# Nanobody mutations against a RelE/ParE family toxin

The surface this nanobody covers is mostly helical, with a strand at one edge, and mixes hydrophobic side chains with charged ones. It belongs to a RelE/ParE family toxin from a Bacteroidales type II toxin-antitoxin system.

Target sequence: MEIIWEDEASEQLKKIIDFYLQVAGPRTTEKILDKIENTANRLALFPCMGPLESELADLSYTYRSIVTHPHYKIIYRVTEKVIYIVGIWDCRQDPERLKSLITKKKE

Starting nanobody (VHH): QVQLVESGGGLVQAGGSLRLSCVVSGSGFRAPRVGWYRQAPGKQRELVAAILMANVTYYVDSVKGRFTISKDNAKKTVYLQMNSLKPEDTADYFCNLRLSDSGSTDVWGQGTQVTVSS

Numbering runs sequentially along each chain, without an antibody scheme. All structures here are computer models, and all binding effects are predicted from them rather than measured.

At the start, the binder's CDR2 lies across the target's Trp5 and the helical stretch from Ser10 to Leu21. CDR1, CDR3 and part of the framework face the target's Glu30, Asp34 and Glu37. Each variant is built on, and compared with, the best design so far, called the template.

## Y58V

The predicted grip of the Y58V variant on the target tightens greatly. In CDR2, Tyr58 rests against the target's Ile17 and Leu21, whereas valine reaches only Ile17. The backbone of binder Thr57 gains a hydrogen bond to target Lys14, while salt bridges from binder Arg33 to target Glu30 and binder Lys64 to target Asp18 disappear. The smaller side chain may let the neighbouring backbone settle against the helix. Y58V becomes the template.

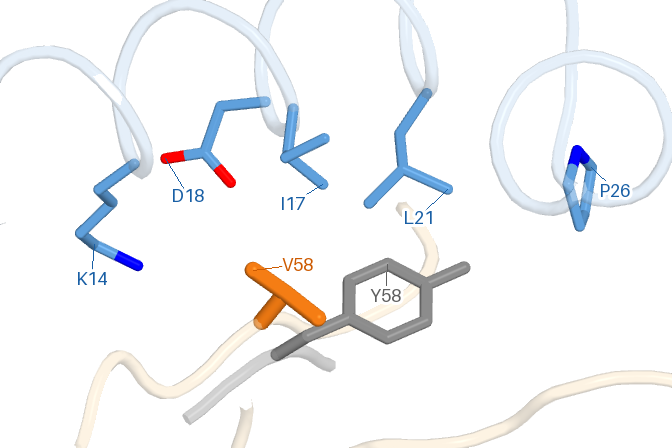
Y58V near target Lys14, Ile17 and Leu21, with the old side chain gray, the new one orange and target residues blue. These views use one predicted model apiece and draw its polar contacts as dashes; the text follows the consensus of the predictions, so the two can differ.

## R33Y

R33Y versus the template: far weaker predicted binding. Arg33, in CDR1, lies against the target's Leu33 and forms salt bridges with its Asp34 and Glu37. With tyrosine, the model finds no reliable placement for the binder. A neutral ring cannot balance those carboxylates, which is a likely cause. Arginine stays.

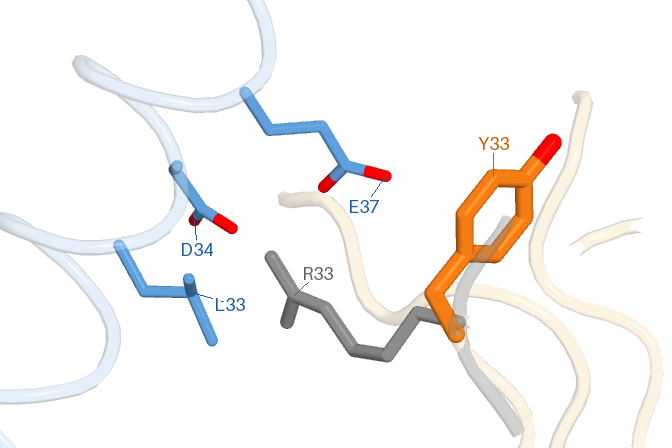
R33Y laid onto the earlier design's pose, beside target Leu33, Asp34 and Glu37.

## M53L

M53L makes predicted binding much weaker. Met53, in CDR2, touches the target's Trp5 and Glu37. Leucine keeps both and adds target Leu13, so the contacts alone do not explain the drop. Its branched shape may fit poorly where flexible methionine can adapt. The mutation is dropped.

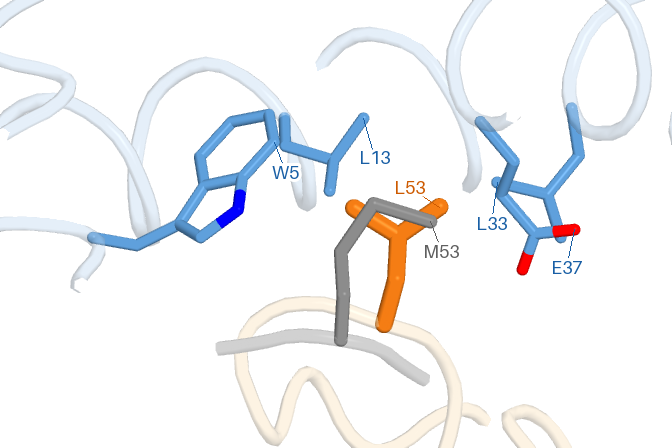
M53L among target Trp5, Leu13, Leu33 and Glu37.

## A54L

The modelled grip of the A54L variant loosens sharply. The methyl group of CDR2 residue Ala54 sits against the target's Trp5 and Ser10, and with leucine there the complex has no dependable arrangement. The loop probably passes too close to the target to admit a larger side chain. The template is unchanged.

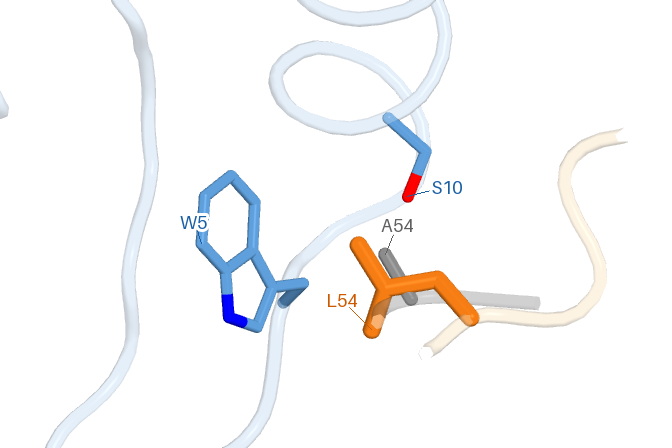
A54L beside target Trp5 and Ser10.

## R33W

R33W versus the template: much weaker in the prediction. Tryptophan, like tyrosine, leaves the binder's position uncertain. The indole offers ample hydrophobic surface for the target's Leu33, but no charge to replace arginine's pairing with target Asp34 and Glu37. It is not carried forward.

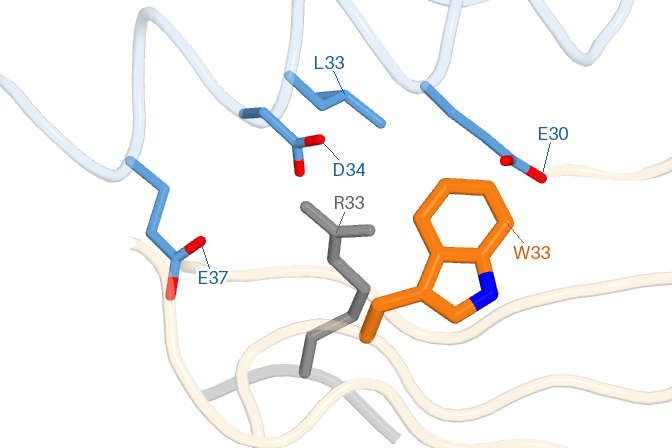
R33W with target Glu30, Leu33, Asp34 and Glu37.

## A54G

A54G makes computed binding stronger. Alanine's packing against the target's Trp5 and Ser10 gives way to a hydrogen bond from the glycine backbone to Ser10, a bond that the starting design has but the Y58V template lacks. Together with the leucine result, this suggests that close backbone approach is worth more here than side-chain surface. The template is now A54G/Y58V.

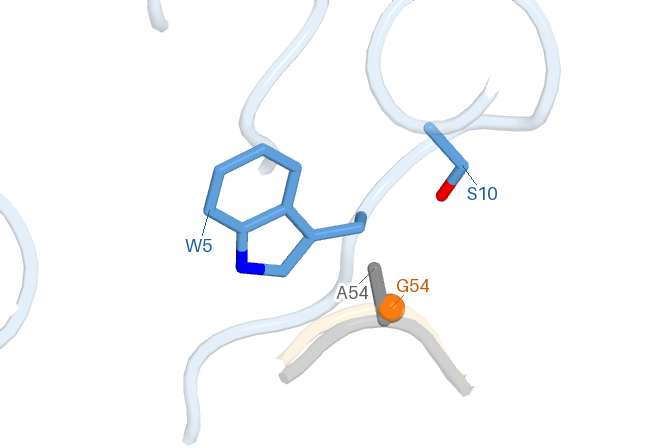
A54G beside target Trp5 and Ser10.

## M53A

The predicted grip of the M53A variant neither tightens nor loosens appreciably. In this template, Met53 touches the target's Trp5, Glu37 and Ala40. Alanine keeps only Trp5, and its backbone takes over the hydrogen bond to target Ser10 from Gly54.

Elsewhere, binder Leu52 leaves target Ile17, binder Val58 meets target Lys14, and binder Arg98 adds packing against target Asp34 and a salt bridge to target Glu37. These gains may offset the losses. Since alanine is tolerated, leucine's trouble seems to be shape rather than the absence of methionine. Met53 stays.

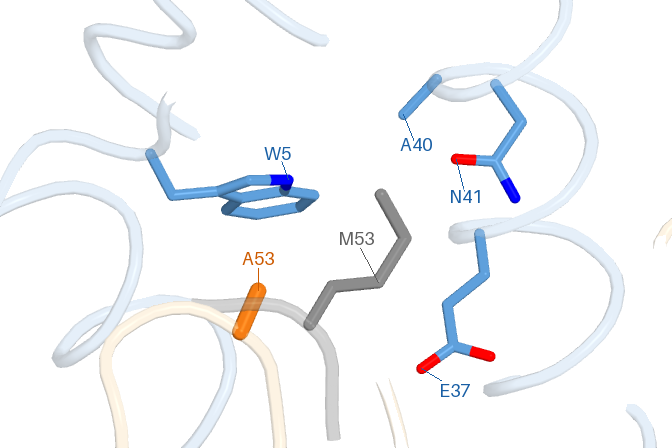
M53A with target Trp5, Glu37, Ala40 and Asn41.

## L52I

L52I versus the template: about equivalent in the model. Leu52, in CDR2, covers a hydrophobic patch formed by the target's Leu13, Ile17 and Leu33. Isoleucine gives up Ile17, and binder Val58 loses a contact that it makes with target Leu21 in this template. Neither appears to matter much, and leucine is retained.

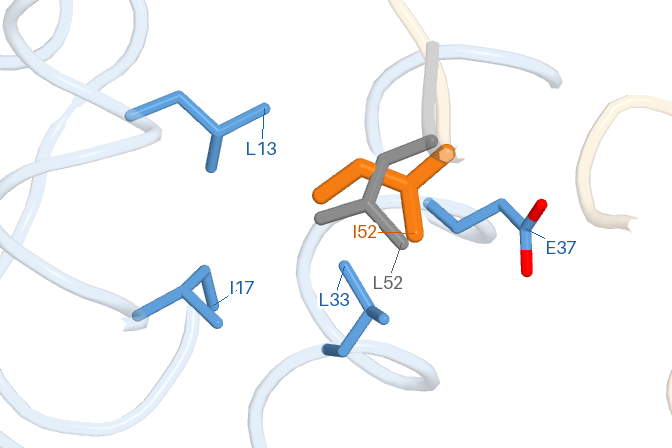
L52I facing target Leu13, Ile17 and Leu33.

## R33F

R33F makes predicted binding far weaker. Arginine here lies along the target's Leu33 and Glu37 while pairing with its Asp34 and Glu37. Phenylalanine yields no trustworthy model of the complex. The aromatic replacements all add bulk and remove charge, so they cannot show which change is responsible. Arg33 remains.

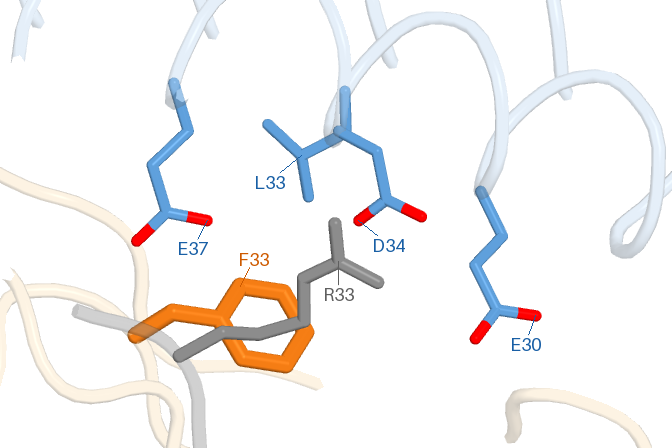
R33F with target Glu30, Leu33, Asp34 and Glu37.

## L52G

The computed grip of the L52G variant is essentially unchanged. Glycine abandons the target's Leu13, Ile17 and Leu33 and only grazes its Glu37. Meanwhile, binder Met53 gains packing against target Ile3 and Asn41 and a backbone hydrogen bond to Glu37. The loop seems able to compensate, so even a well-packed leucine can be dispensable. The template keeps Leu52.

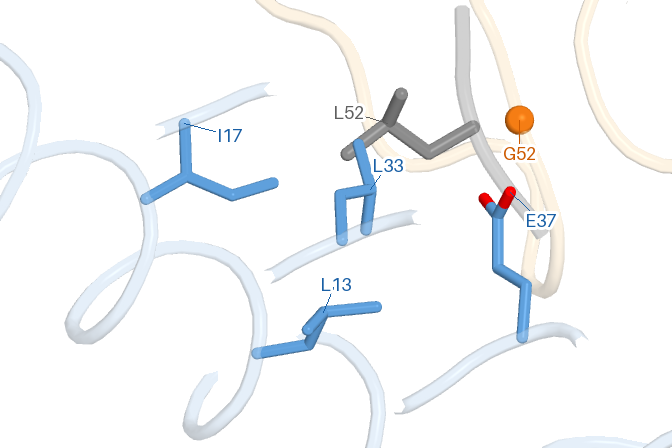
L52G near target Leu13, Ile17, Leu33 and Glu37.

## S100A

S100A versus the template: roughly equal predicted binding. Ser100, in CDR3, just brushes the target's Asn41, and alanine does the same. The hydroxyl apparently contributes little at this edge of the site. The mutation is not adopted.

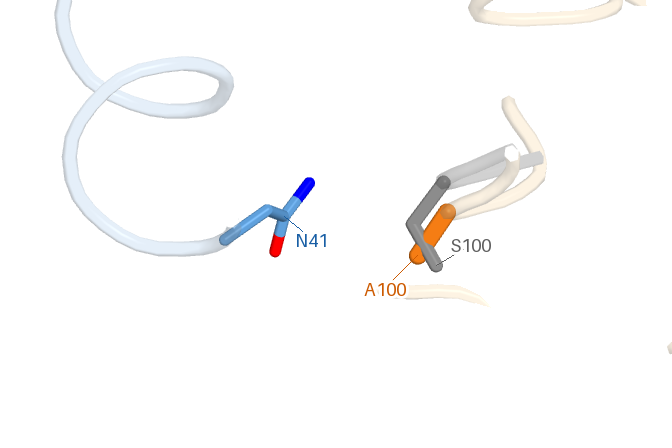
S100A beside target Asn41.

## R98W

R98W makes modelled binding much weaker. Arg98, in CDR3, forms a salt bridge with the target's Asp34. Tryptophan instead lies against target Ile17, Leu21, Thr29 and Leu33, and the whole binder shifts.

Binder Met53 picks up target Leu13 and Leu33, but binder Arg33 stops packing against target Glu37, and framework Tyr37 loses both its hydrogen bond and its packing with target Glu30. The large ring appears to gain hydrophobic contact at the expense of a better overall fit. Arg98 stays.

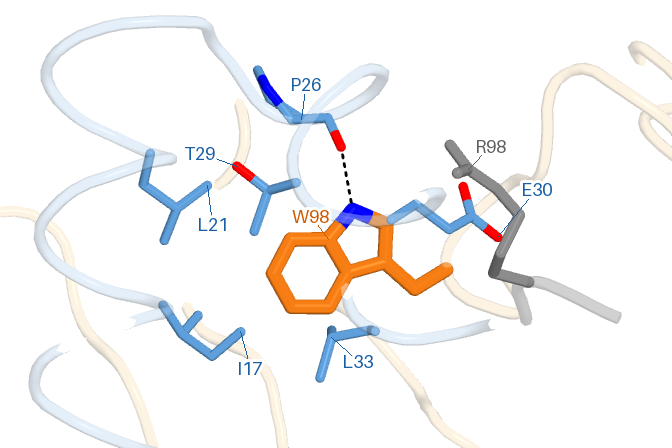
R98W near target Ile17, Leu21, Thr29 and Leu33, with the old binder laid onto the new pose.

## R98K

The predicted grip of the R98K variant holds about steady. Lysine keeps the positive charge but makes only glancing contact with the target's Asp34, in place of arginine's salt bridge. That bridge therefore seems dispensable, and tryptophan's penalty more likely comes from the shifted binder or the lost charge. The template is unchanged.

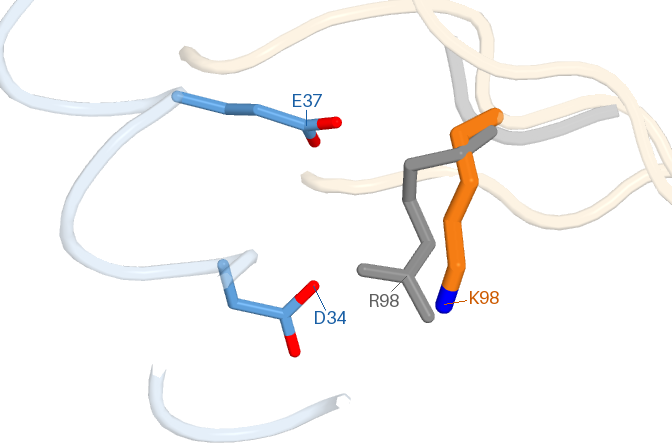
R98K near target Asp34 and Glu37.

## S104P

S104P versus the template: about the same computed binding. Ser104, in CDR3, hydrogen-bonds to the target's Asn38, while proline has no lasting contact with the target. A peripheral hydrogen bond may be worth little because water can replace it. Serine is kept.

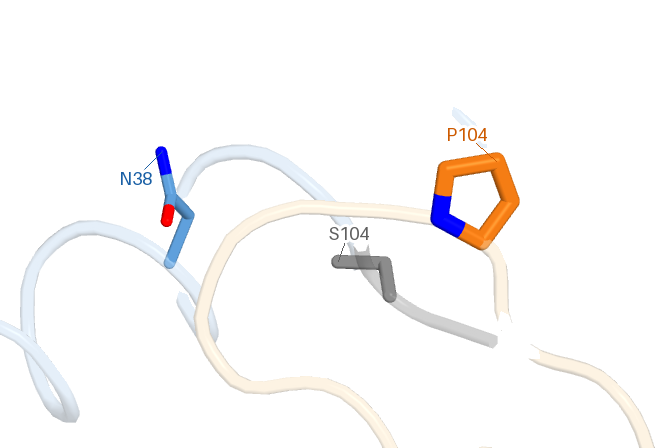
S104P near target Asn38.

## P32Y

P32Y makes predicted binding stronger. Pro32, in CDR1, only skims the target's Glu37 and Asn41, whereas tyrosine packs against both. The backbone of binder Met53 also gains a hydrogen bond to Glu37, although binder Arg33 stops packing against that residue and binder Val58 leaves target Leu21. The ring plausibly fills space that proline leaves open along the helix. The template becomes P32Y/A54G/Y58V.

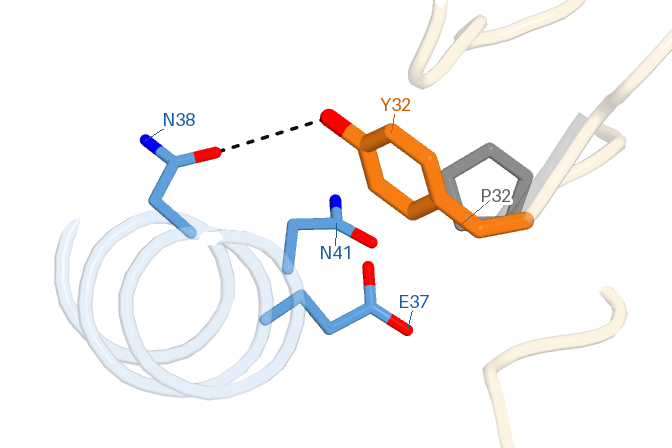
P32Y with target Glu37, Asn38 and Asn41.

## Y32W

The modelled grip of the Y32W variant loosens. Tryptophan keeps the target's Asn41 but trades its Glu37 for Ile3. Binder Arg33 regains packing against Glu37, while binder Met53 loses its backbone hydrogen bond there and binder Val56 loses contact with target Leu13. The larger ring may disturb the seating of CDR2. Tyr32 stays.

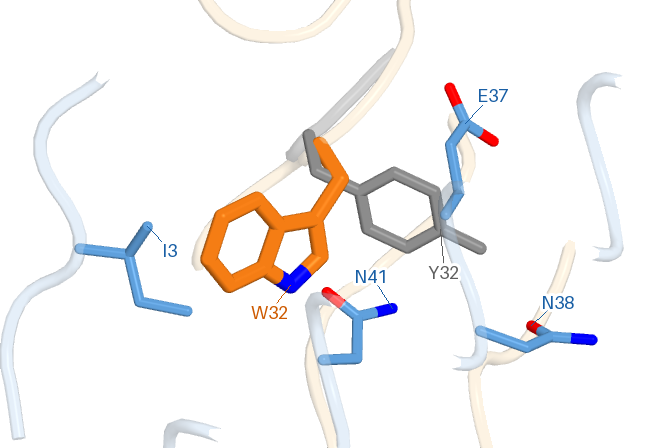
Y32W with target Ile3, Glu37, Asn38 and Asn41.

## R33Q

R33Q versus the template: far weaker by prediction. Arginine's contacts with the target's Leu33, Asp34 and Glu37 give way to a complex that the model cannot place with confidence. Glutamine is slender and can donate hydrogen bonds, so aromatic bulk is unlikely to be the whole problem at this position. The mutation is discarded.

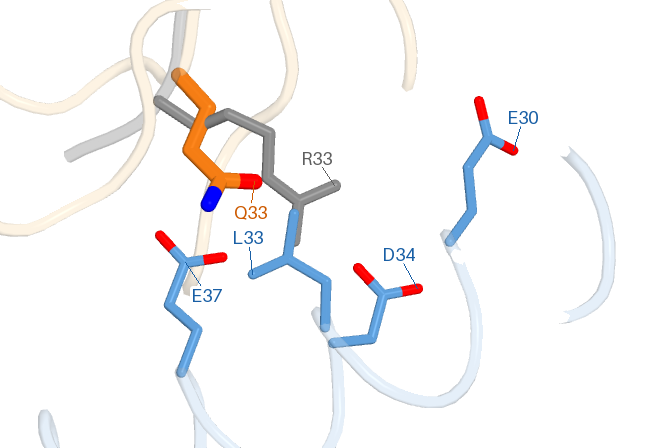
R33Q with target Glu30, Leu33, Asp34 and Glu37.

## R33M

R33M makes expected binding much weaker. Methionine resembles arginine's flexible stem, but it only brushes the target's Glu30 and Leu33 and cannot form the salt bridges.

Binder Tyr32 leaves target Asn41 and hydrogen-bonds to target Asp34, and framework Leu47 meets target Pro26. Binder Met53 gains target Leu13 but loses target Ala40 and its hydrogen bond to target Glu37. Every replacement tried for Arg33 is uncharged, which points to charge as the requirement. Arginine stays.

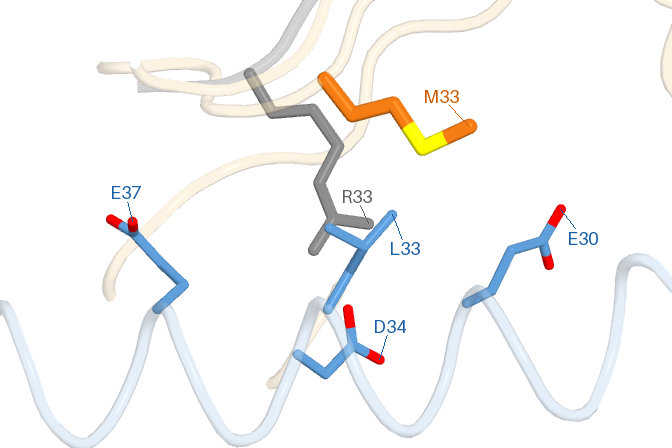
R33M with target Glu30, Leu33, Asp34 and Glu37.

## The final design

The best design overall is P32Y/A54G/Y58V. Its interface is modelled with confidence, and its predicted binding is far stronger than that of the starting nanobody.

Final sequence: QVQLVESGGGLVQAGGSLRLSCVVSGSGFRAYRVGWYRQAPGKQRELVAAILMGNVTVYVDSVKGRFTISKDNAKKTVYLQMNSLKPEDTADYFCNLRLSDSGSTDVWGQGTQVTVSS

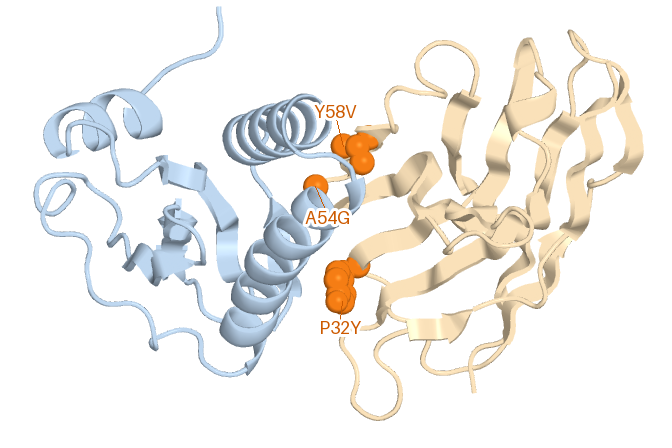
The whole final complex, with the target pale blue, the binder pale orange and the side chains that differ from the start as orange spheres.

## What this target wants from a binder

The predictions favor arginine at binder position 33, pairing with the target's Asp34 and Glu37. Next to it, they favor tyrosine at 32, lying against target Glu37 and Asn41, over either proline or tryptophan.

In CDR2 they favor compact residues: glycine at 54 and valine at 58, with the loop's backbone hydrogen-bonding to target Ser10 and Lys14. Position 53 accepts methionine or alanine beside target Trp5. In CDR3, position 98 accepts arginine or lysine near target Asp34. Positions 52, 100 and 104 tolerate the mutations tried, without predicted gain.

Binder Val56 also sits against target Ser10, Leu13 and Lys14, and framework residues Tyr37, Gln44, Leu47 and Val60 cover target Pro26, Arg27 and Glu30, though no variant tests these positions directly.

The predictions argue against an uncharged residue at binder position 33, leucine at 53 or 54, and tryptophan at 32 or 98. Added hydrophobic contact is not enough on this surface, where the favored designs keep the central charge pairing and let CDR2 lie close to the helix.